# Mutating a nanobody against a Streptomyces DUF3224 protein

The target is a DUF3224 domain-containing protein from an unclassified Streptomyces.

Target sequence: MPTSSSAPATPATPAPASAPASAQTGGVFTFADWQEHPLGPQGTTPRLAQASVTNSFTGRIEAPATACAYTVAYTGDDTGTYTGMELVSGSVDGREGAFVLEERGTFGPTGTTCHFEVVPGSATGELTGLTGTGGFTSRHGEPSVTYTFTYDIA

Starting nanobody, numbered sequentially along its chain: QVQLVESGGALVQPGGSLRLSCAASGFTLSDYRMRWYRQAPGKEREWVATISPDGSYKAYEDSVKGRFTISRDDARNTVYLQMNSLKPEDTAVYYCAKNEDPSPYILVKLSWGQGTQVTVSS

Co-folded model of the target and the binder:
Amino acid sequence: MPTSSSAPATPATPAPASAPASAQTGGVFTFADWQEHPLGPQGTTPRLAQASVTNSFTGRIEAPATACAYTVAYTGDDTGTYTGMELVSGSVDGREGAFVLEERGTFGPTGTTCHFEVVPGSATGELTGLTGTGGFTSRHGEPSVTYTFTYDIA
Amino acid sequence: QVQLVESGGALVQPGGSLRLSCAASGFTLSDYRMRWYRQAPGKEREWVATISPDGSYKAYEDSVKGRFTISRDDARNTVYLQMNSLKPEDTAVYYCAKNEDPSPYILVKLSWGQGTQVTVSS
């Protein structure tokens, strides 16, 4: 594997006064408890399903258990699109609060691509005024999913 | 305890054929989507083929379409990959993989075999 460099940037908690926000552009999440229920006629495509999953974010977003729900449209056996919402409770670069991500993605035989953005007005606490966008490209079978998240707090 | 054991990897000349086997145990094979992946030297592990639980759906990565065939024999708890017209770029360790859950397609966890080496060179 050519370019994987193990460069542990250990941001020590230096005693210094104003530690800046992390230079991370995202992080990783893991997922658990996928449940999927059919909606409407089944047996052929197109077909619909409703799904839920619990995600655990680390990195720029820290959230131990999100509540995530999707509507899934299958256009082939292992291919389709989905949209959904994810309630995140935790922190962003150390600022605590909750917010909702609106998500949309596509999936196929090898993996999934997703884009998400913060639902306007959903952020609370230290995250009040949060806006942001992000996404991921997941390959099936990876133990965790790398995501990006770019944000601003007004 | 889920186990997947690949066999059949060998050194072959370009244009040759191999049949890989994946012996499955610790689960009911017919309930699960099964897959083949490969990892060439210096590259990331790549998807090669998928077969649905009932065998009615098969999909292949573009570079192997028409040359590779995935199949299953659930009575023998075995998944196969027939590889024909082999090319040097097919050189890789080949892995059998099992979806950990029968249903999900958006975010998929896989159980992996140990792999079997296929080398295509003169």

All structures and changes in binding here are computational predictions, not measurements.

## Design 1

Q: The binder's CDR3 Val108 rests against target His140 and shares a backbone hydrogen bond with Gly141. What does V108S do?

A: Predicted binding is essentially unchanged, so the starting nanobody remains the working design. Serine keeps both contacts and adds a hydrogen bond to His140, which binder Arg35 now also touches. The new bond may simply offset lost hydrophobic surface.

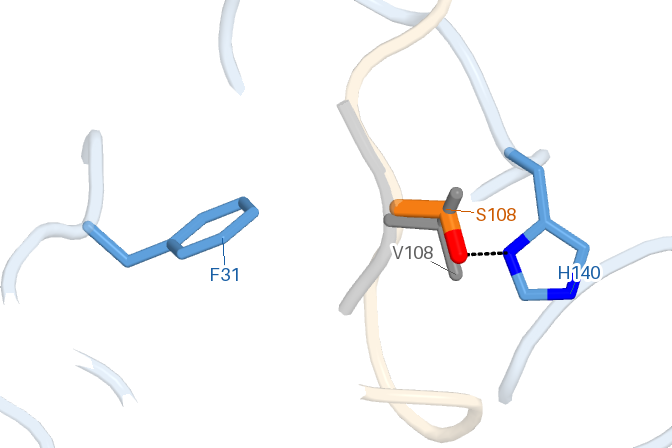
V108S beside target Phe31 and His140, with the old side chain gray, the new one orange and target residues blue. In every panel, a dashed line is a polar contact in that particular model; some don't hold up in repeat predictions, and the text doesn't count them.

## Design 2

Q: Ser52, in the binder's CDR2, only grazes target Asp77. How does S52N fare?

A: Predicted affinity increases, and S52N joins the working design. Asparagine also makes only marginal contact with Asp77 in this model, so the contacts do not explain the gain.

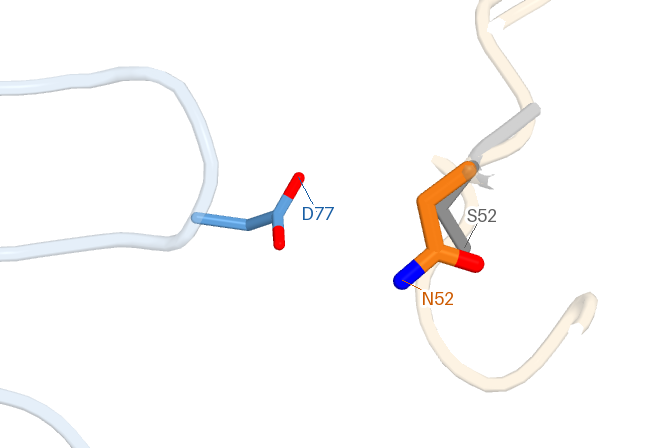
S52N near target Asp77.

## Design 3

Q: Binder Lys109, in CDR3, lies against target Phe31 and hydrogen-bonds to its backbone. What follows from K109F?

A: Predicted binding is sharply reduced, and lysine stays. Phenylalanine still touches Phe31 but loses the hydrogen bond, suggesting that an aromatic contact cannot replace this polar link.

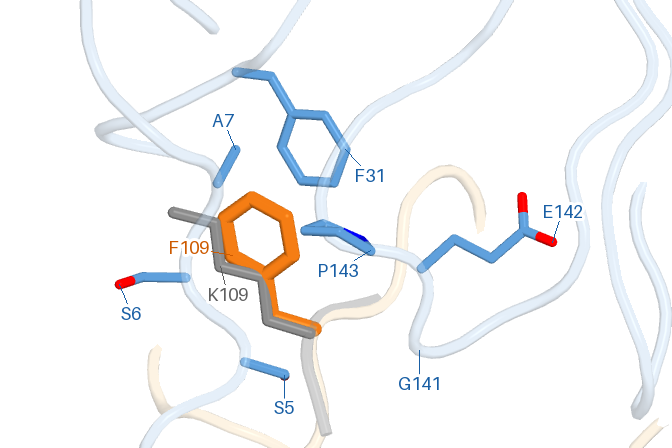
K109F with target residues including Phe31, Gly141 and Glu142.

## Design 4

Q: The binder's CDR3 Tyr105 contacts target Tyr74, Asp78 and Phe107, and makes a backbone hydrogen bond to His140. What happens with Y105P?

A: The mutation is predicted to be tolerated, but is not adopted. Proline keeps only the Tyr74 and Phe107 contacts, which implies that tyrosine's ring and hydroxyl are dispensable.

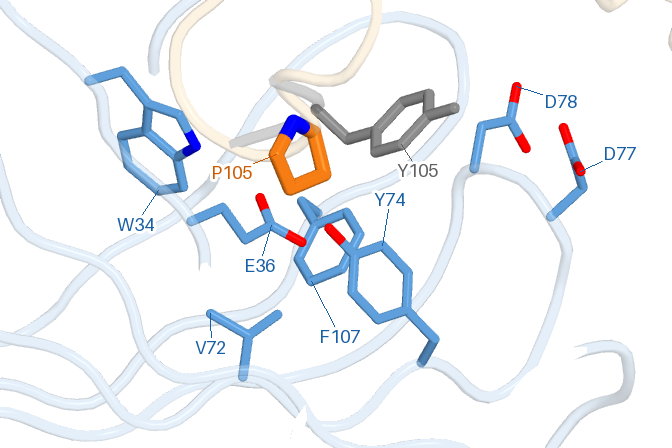
Y105P with target residues including Tyr74, Asp78 and Phe107.

## Design 5

Q: Binder Pro104, in CDR3, sits against target Trp34. Does P104L change the prediction?

A: Predicted binding is about the same, so proline remains. Leucine reaches target Phe31 as well as Trp34, but extra hydrophobic contact from this position seems to add little.

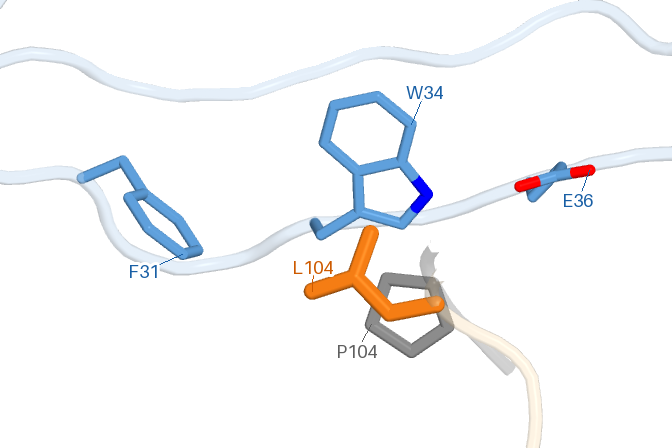
P104L beside target Phe31, Trp34 and Glu36.

## Design 6

Q: The binder's CDR1 Arg35 hydrogen-bonds to the backbone of target Pro109. Its CDR3 Ile106 nestles among target Trp34, Val72, Tyr82 and Phe107, with a backbone hydrogen bond to Thr112. What does R35Q+I106Y do?

A: The pair comes out far behind in the prediction and is dropped. No reliable binding arrangement emerges. Glutamine may fall short of Pro109, or tyrosine may crowd the hydrophobic site, but their effects cannot be separated.

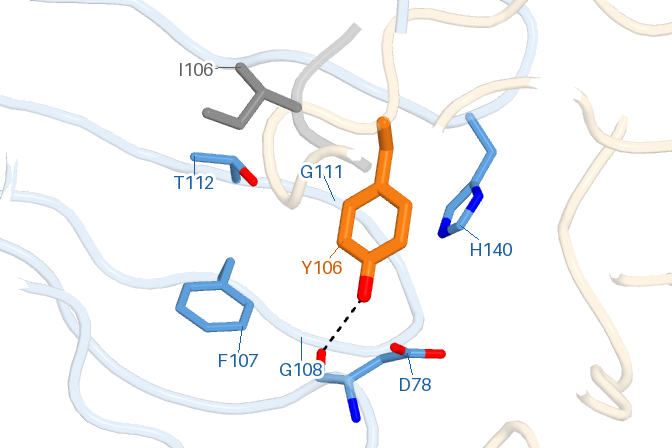
I106Y near target Asp78, Phe107 and Thr112, with the old binder overlaid on the new pose.

## Design 7

Q: Binder Leu110, in CDR3, leans on target His140 and Gly141. What is the effect of L110T?

A: Predicted affinity decreases steeply, and leucine is retained. The model can no longer place the nanobody with confidence. Threonine, shorter and branched close to the backbone, may be unable to reproduce leucine's fit.

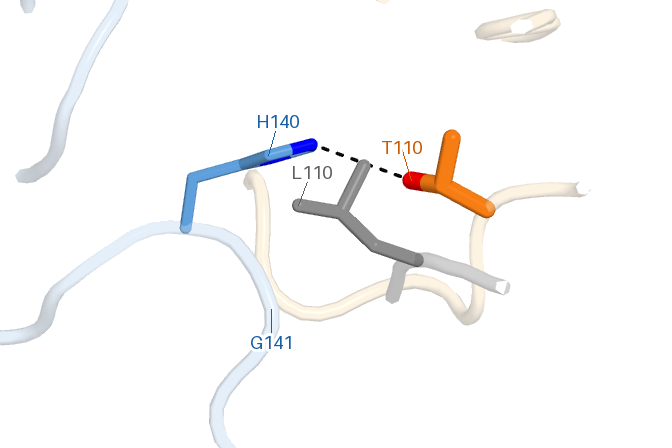
L110T beside target His140 and Gly141.

## Design 8

Q: The binder's CDR2 Thr50 brushes target Asp78, and its CDR3 Ser103 scarcely reaches target Glu36. How does T50V+S103G compare?

A: Predicted binding is effectively unchanged, and neither mutation is kept. Both contacts remain faint, so the two hydroxyl groups probably contribute little.

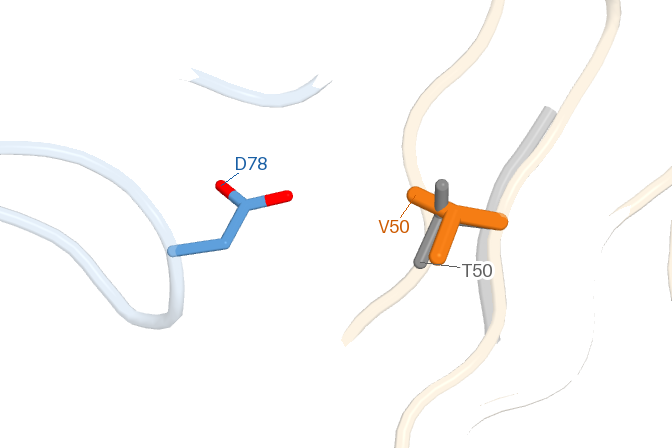
T50V near target Asp78.

## Design 9

Q: Binder Arg33, in CDR1, forms a salt bridge with target Asp77, while binder Ile106 contacts target Trp34, Val72, Tyr82 and Phe107. What comes of R33N+I106F?

A: The combination is predicted to be severely damaging and is discarded. The placement is too uncertain to assign contacts. Losing the positive charge, forcing a ring into isoleucine's space, or both could be responsible.

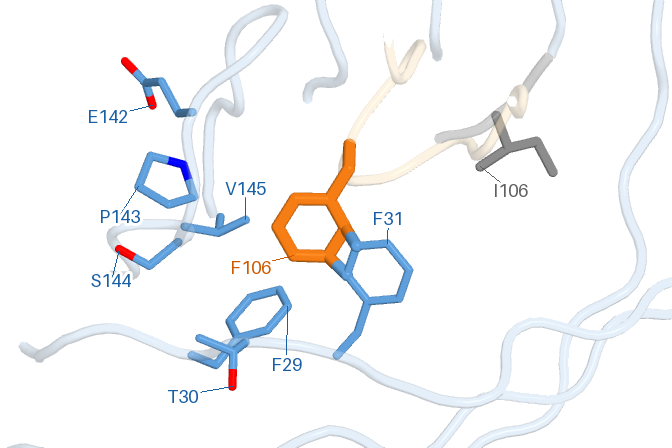
I106F near target Phe29, Phe31 and Pro143, with the old binder overlaid on the new pose.

## Design 10

Q: Binder Tyr105 still touches target Tyr74, Asp78 and Phe107, with its backbone bond to His140. What does Y105L bring?

A: Predicted binding is improved, and Y105L joins S52N in the working design. Leucine contacts just Asp78 and Phe107, so added contacts do not explain the gain. Since proline is tolerated too, a compact nonpolar side chain may suffice here, with leucine perhaps fitting more comfortably.

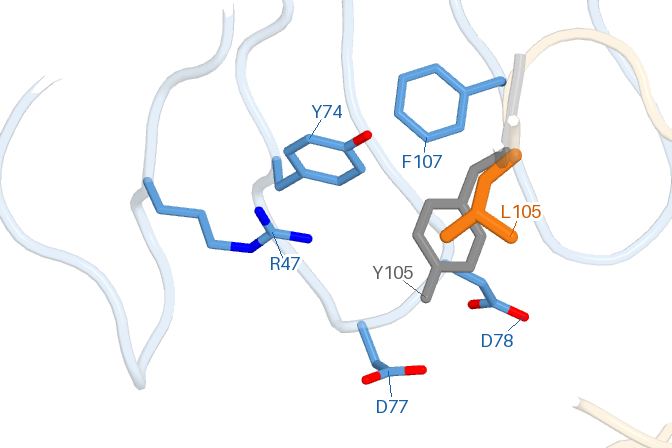
Y105L with target residues including Tyr74, Asp78 and Phe107.

## Design 11

Q: In the binder's CDR2, Asn52 now hydrogen-bonds to target Asp77, while Tyr57 lies across Asp77 and Asp78 and hydrogen-bonds to the latter. How does N52D+Y57F fare?

A: Predicted affinity decreases greatly, so neither is adopted. Asp52 puts a negative charge beside target Asp77, and Phe57 keeps its packing but loses the hydrogen bond. Either could account for the decline, which occurs even though binder Leu105 gains contact with target Tyr74.

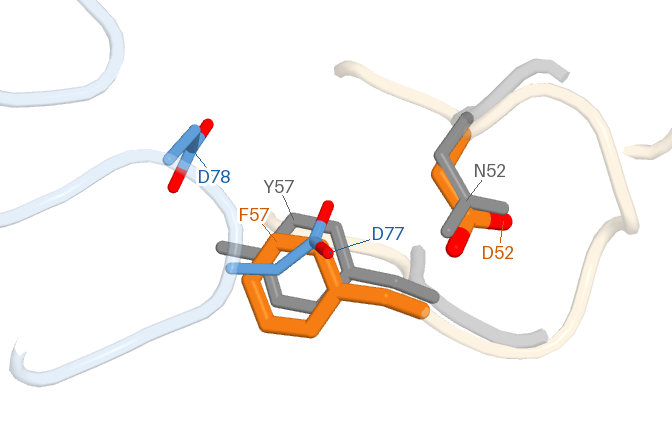
N52D+Y57F beside target Asp77 and Asp78.

## Design 12

Q: Binder Leu110 now rests on target Gly141 alone. What happens with L110V?

A: This design falls far behind in the prediction and is set aside. Valine still touches Gly141, but the nanobody shifts on the target. Together with the threonine result, this suggests that leucine's length and shape matter, beyond its being hydrophobic.

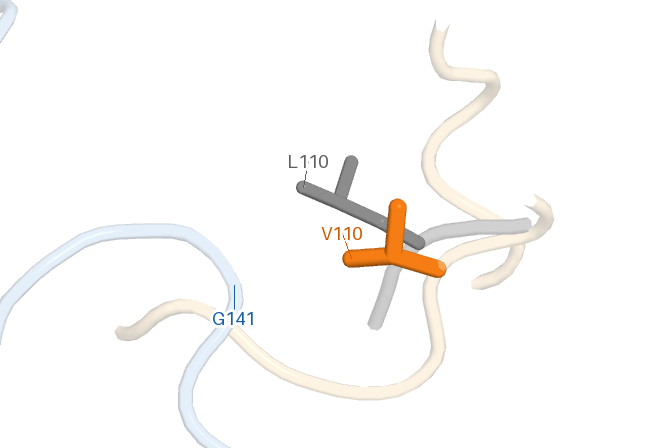
L110V near target Gly141, with the old binder overlaid on the new pose.

## Design 13

Q: Binder Arg35 donates a hydrogen bond to the backbone of target Pro109. What does R35S do?

A: Predicted binding is strongly reduced, and arginine stays. Serine makes no consistent contact with the target, probably because it is too short to span the gap.

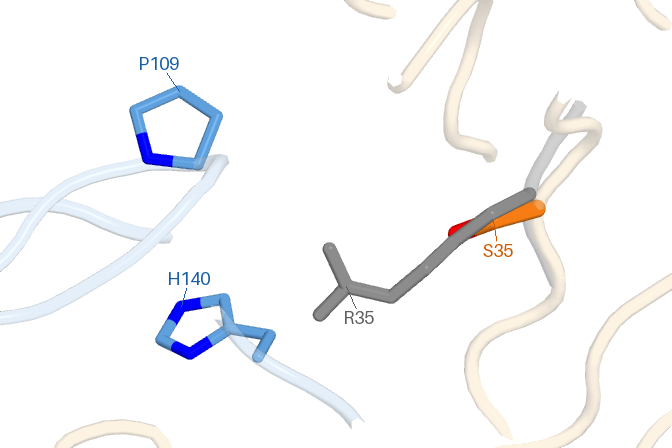
R35S with target Pro109 and His140.

## Design 14

Q: In the binder's CDR3, Pro104 now touches target Phe31 and Trp34, and Leu107 meets target Phe29, Phe31 and Phe136. What is the result of P104S+L107F?

A: The pair is predicted to be advantageous, and both enter the working design. Ser104 touches only Trp34. The binder's new Phe107 keeps leucine's partners and adds target Trp34, Val53 and Tyr70. Fuller packing of this aromatic pocket is a plausible cause, although neither mutation is tested alone.

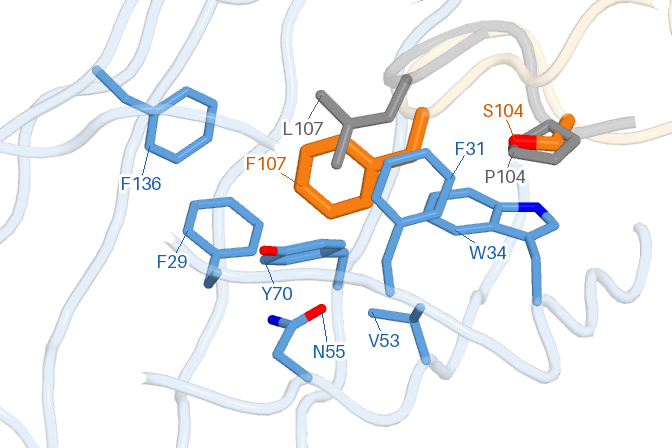
P104S+L107F with target residues including Phe29, Phe31, Trp34, Val53, Tyr70 and Phe136.

## Design 15

Q: Binder Tyr57 contacts target Asp77 and hydrogen-bonds to Asp78, while binder Val108 touches target His140 and pairs with the Gly141 backbone. How does Y57N+V108N compare?

A: Predicted affinity decreases markedly, and the pair is dropped. Asn108 keeps valine's contacts and adds a hydrogen bond to His140, which binder Leu110 also touches again. Asn57, however, loses Asp78, binder Asn52 loses its bond to Asp77, and binder Phe107 loses target Tyr70. Because serine is tolerated at 108, Y57N is the likelier cause, though it is not isolated.

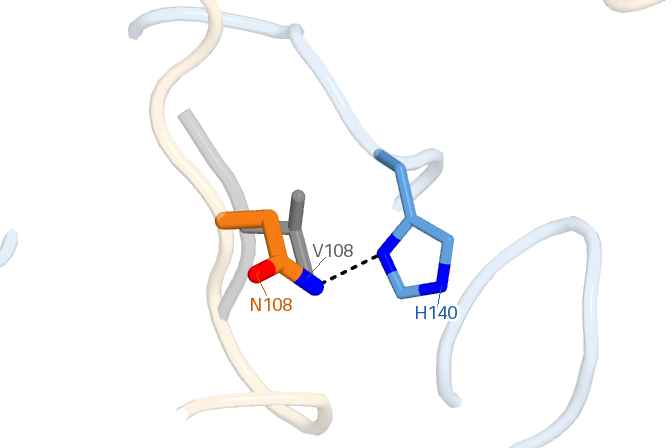
V108N beside target His140.

## Design 16

Q: Binder Arg33 pairs with the charge of target Asp77, and binder Leu110 sits on target Gly141. What follows from R33N+L110T?

A: Predicted binding is greatly reduced, and the working design stands. The model finds no dependable orientation for the nanobody. L110T is already damaging alone in the prediction, so the cost of R33N remains unknown.

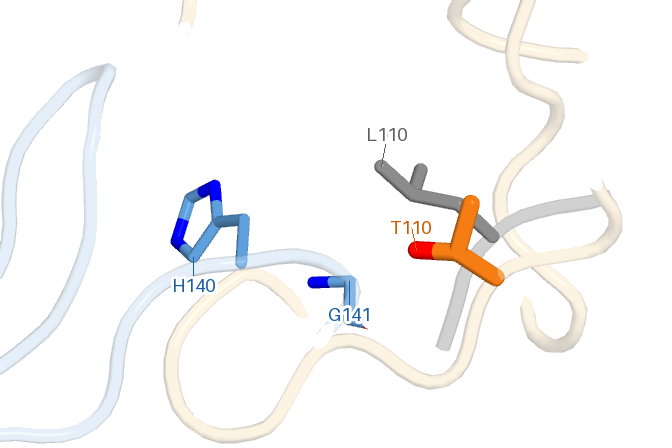
L110T with target His140 and Gly141.

## Design 17

Q: Binder Thr50 makes only glancing contact with target Asp78. What does T50Y do?

A: It is predicted to be highly damaging, so threonine stays. Tyrosine lies against Asp78 and hydrogen-bonds to target Asp77, but binder Arg33 loses its salt bridge to that residue. The bulky ring seems to displace a more valuable interaction than those it makes.

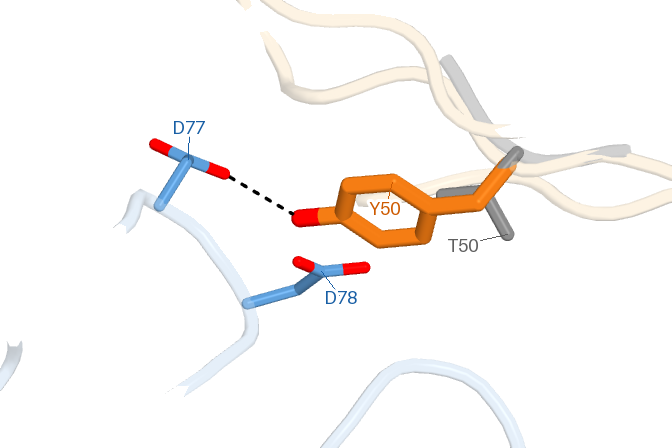
T50Y beside target Asp77 and Asp78.

## The final design and what the predictions favor

The best design carries S52N+P104S+Y105L+L107F. It comes out far ahead of the start in the prediction, with a confidently modelled interface.

Final sequence: QVQLVESGGALVQPGGSLRLSCAASGFTLSDYRMRWYRQAPGKEREWVATINPDGSYKAYEDSVKGRFTISRDDARNTVYLQMNSLKPEDTAVYYCAKNEDPSSLIFVKLSWGQGTQVTVSS

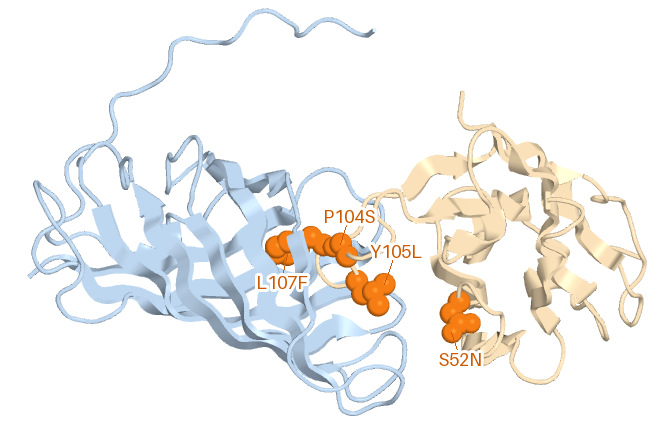
The whole final complex, with the target pale blue, the binder pale orange and side chains that differ from the start as orange spheres.

The predictions favor a hydrophobic CDR3 fitted to the target's aromatic-rich strands: leucine at 105, isoleucine at 106 and phenylalanine at 107, the last accompanied by serine at 104. Position 108 bonds through its backbone and accepts valine or serine, while Lys109 supplies a hydrogen bond and Leu110 appears to need its full length.

Around this core, they favor a positive charge and hydrogen-bond donors facing target Asp77 and Asp78, supplied by binder Arg33, Asn52 and Tyr57. Binder Arg35 provides the reach to target Pro109. In the framework, Glu44 and Arg45 engage target Arg139, and Trp47 covers target Pro109 and Thr110, though their importance is untested.

The predictions argue against serine at 35, tyrosine at 50, phenylalanine at 109 and short branched residues at 110. Aromatics at 106, a negative charge at 52 and replacements for Arg33 or Tyr57 also look risky, but that evidence comes from paired mutations.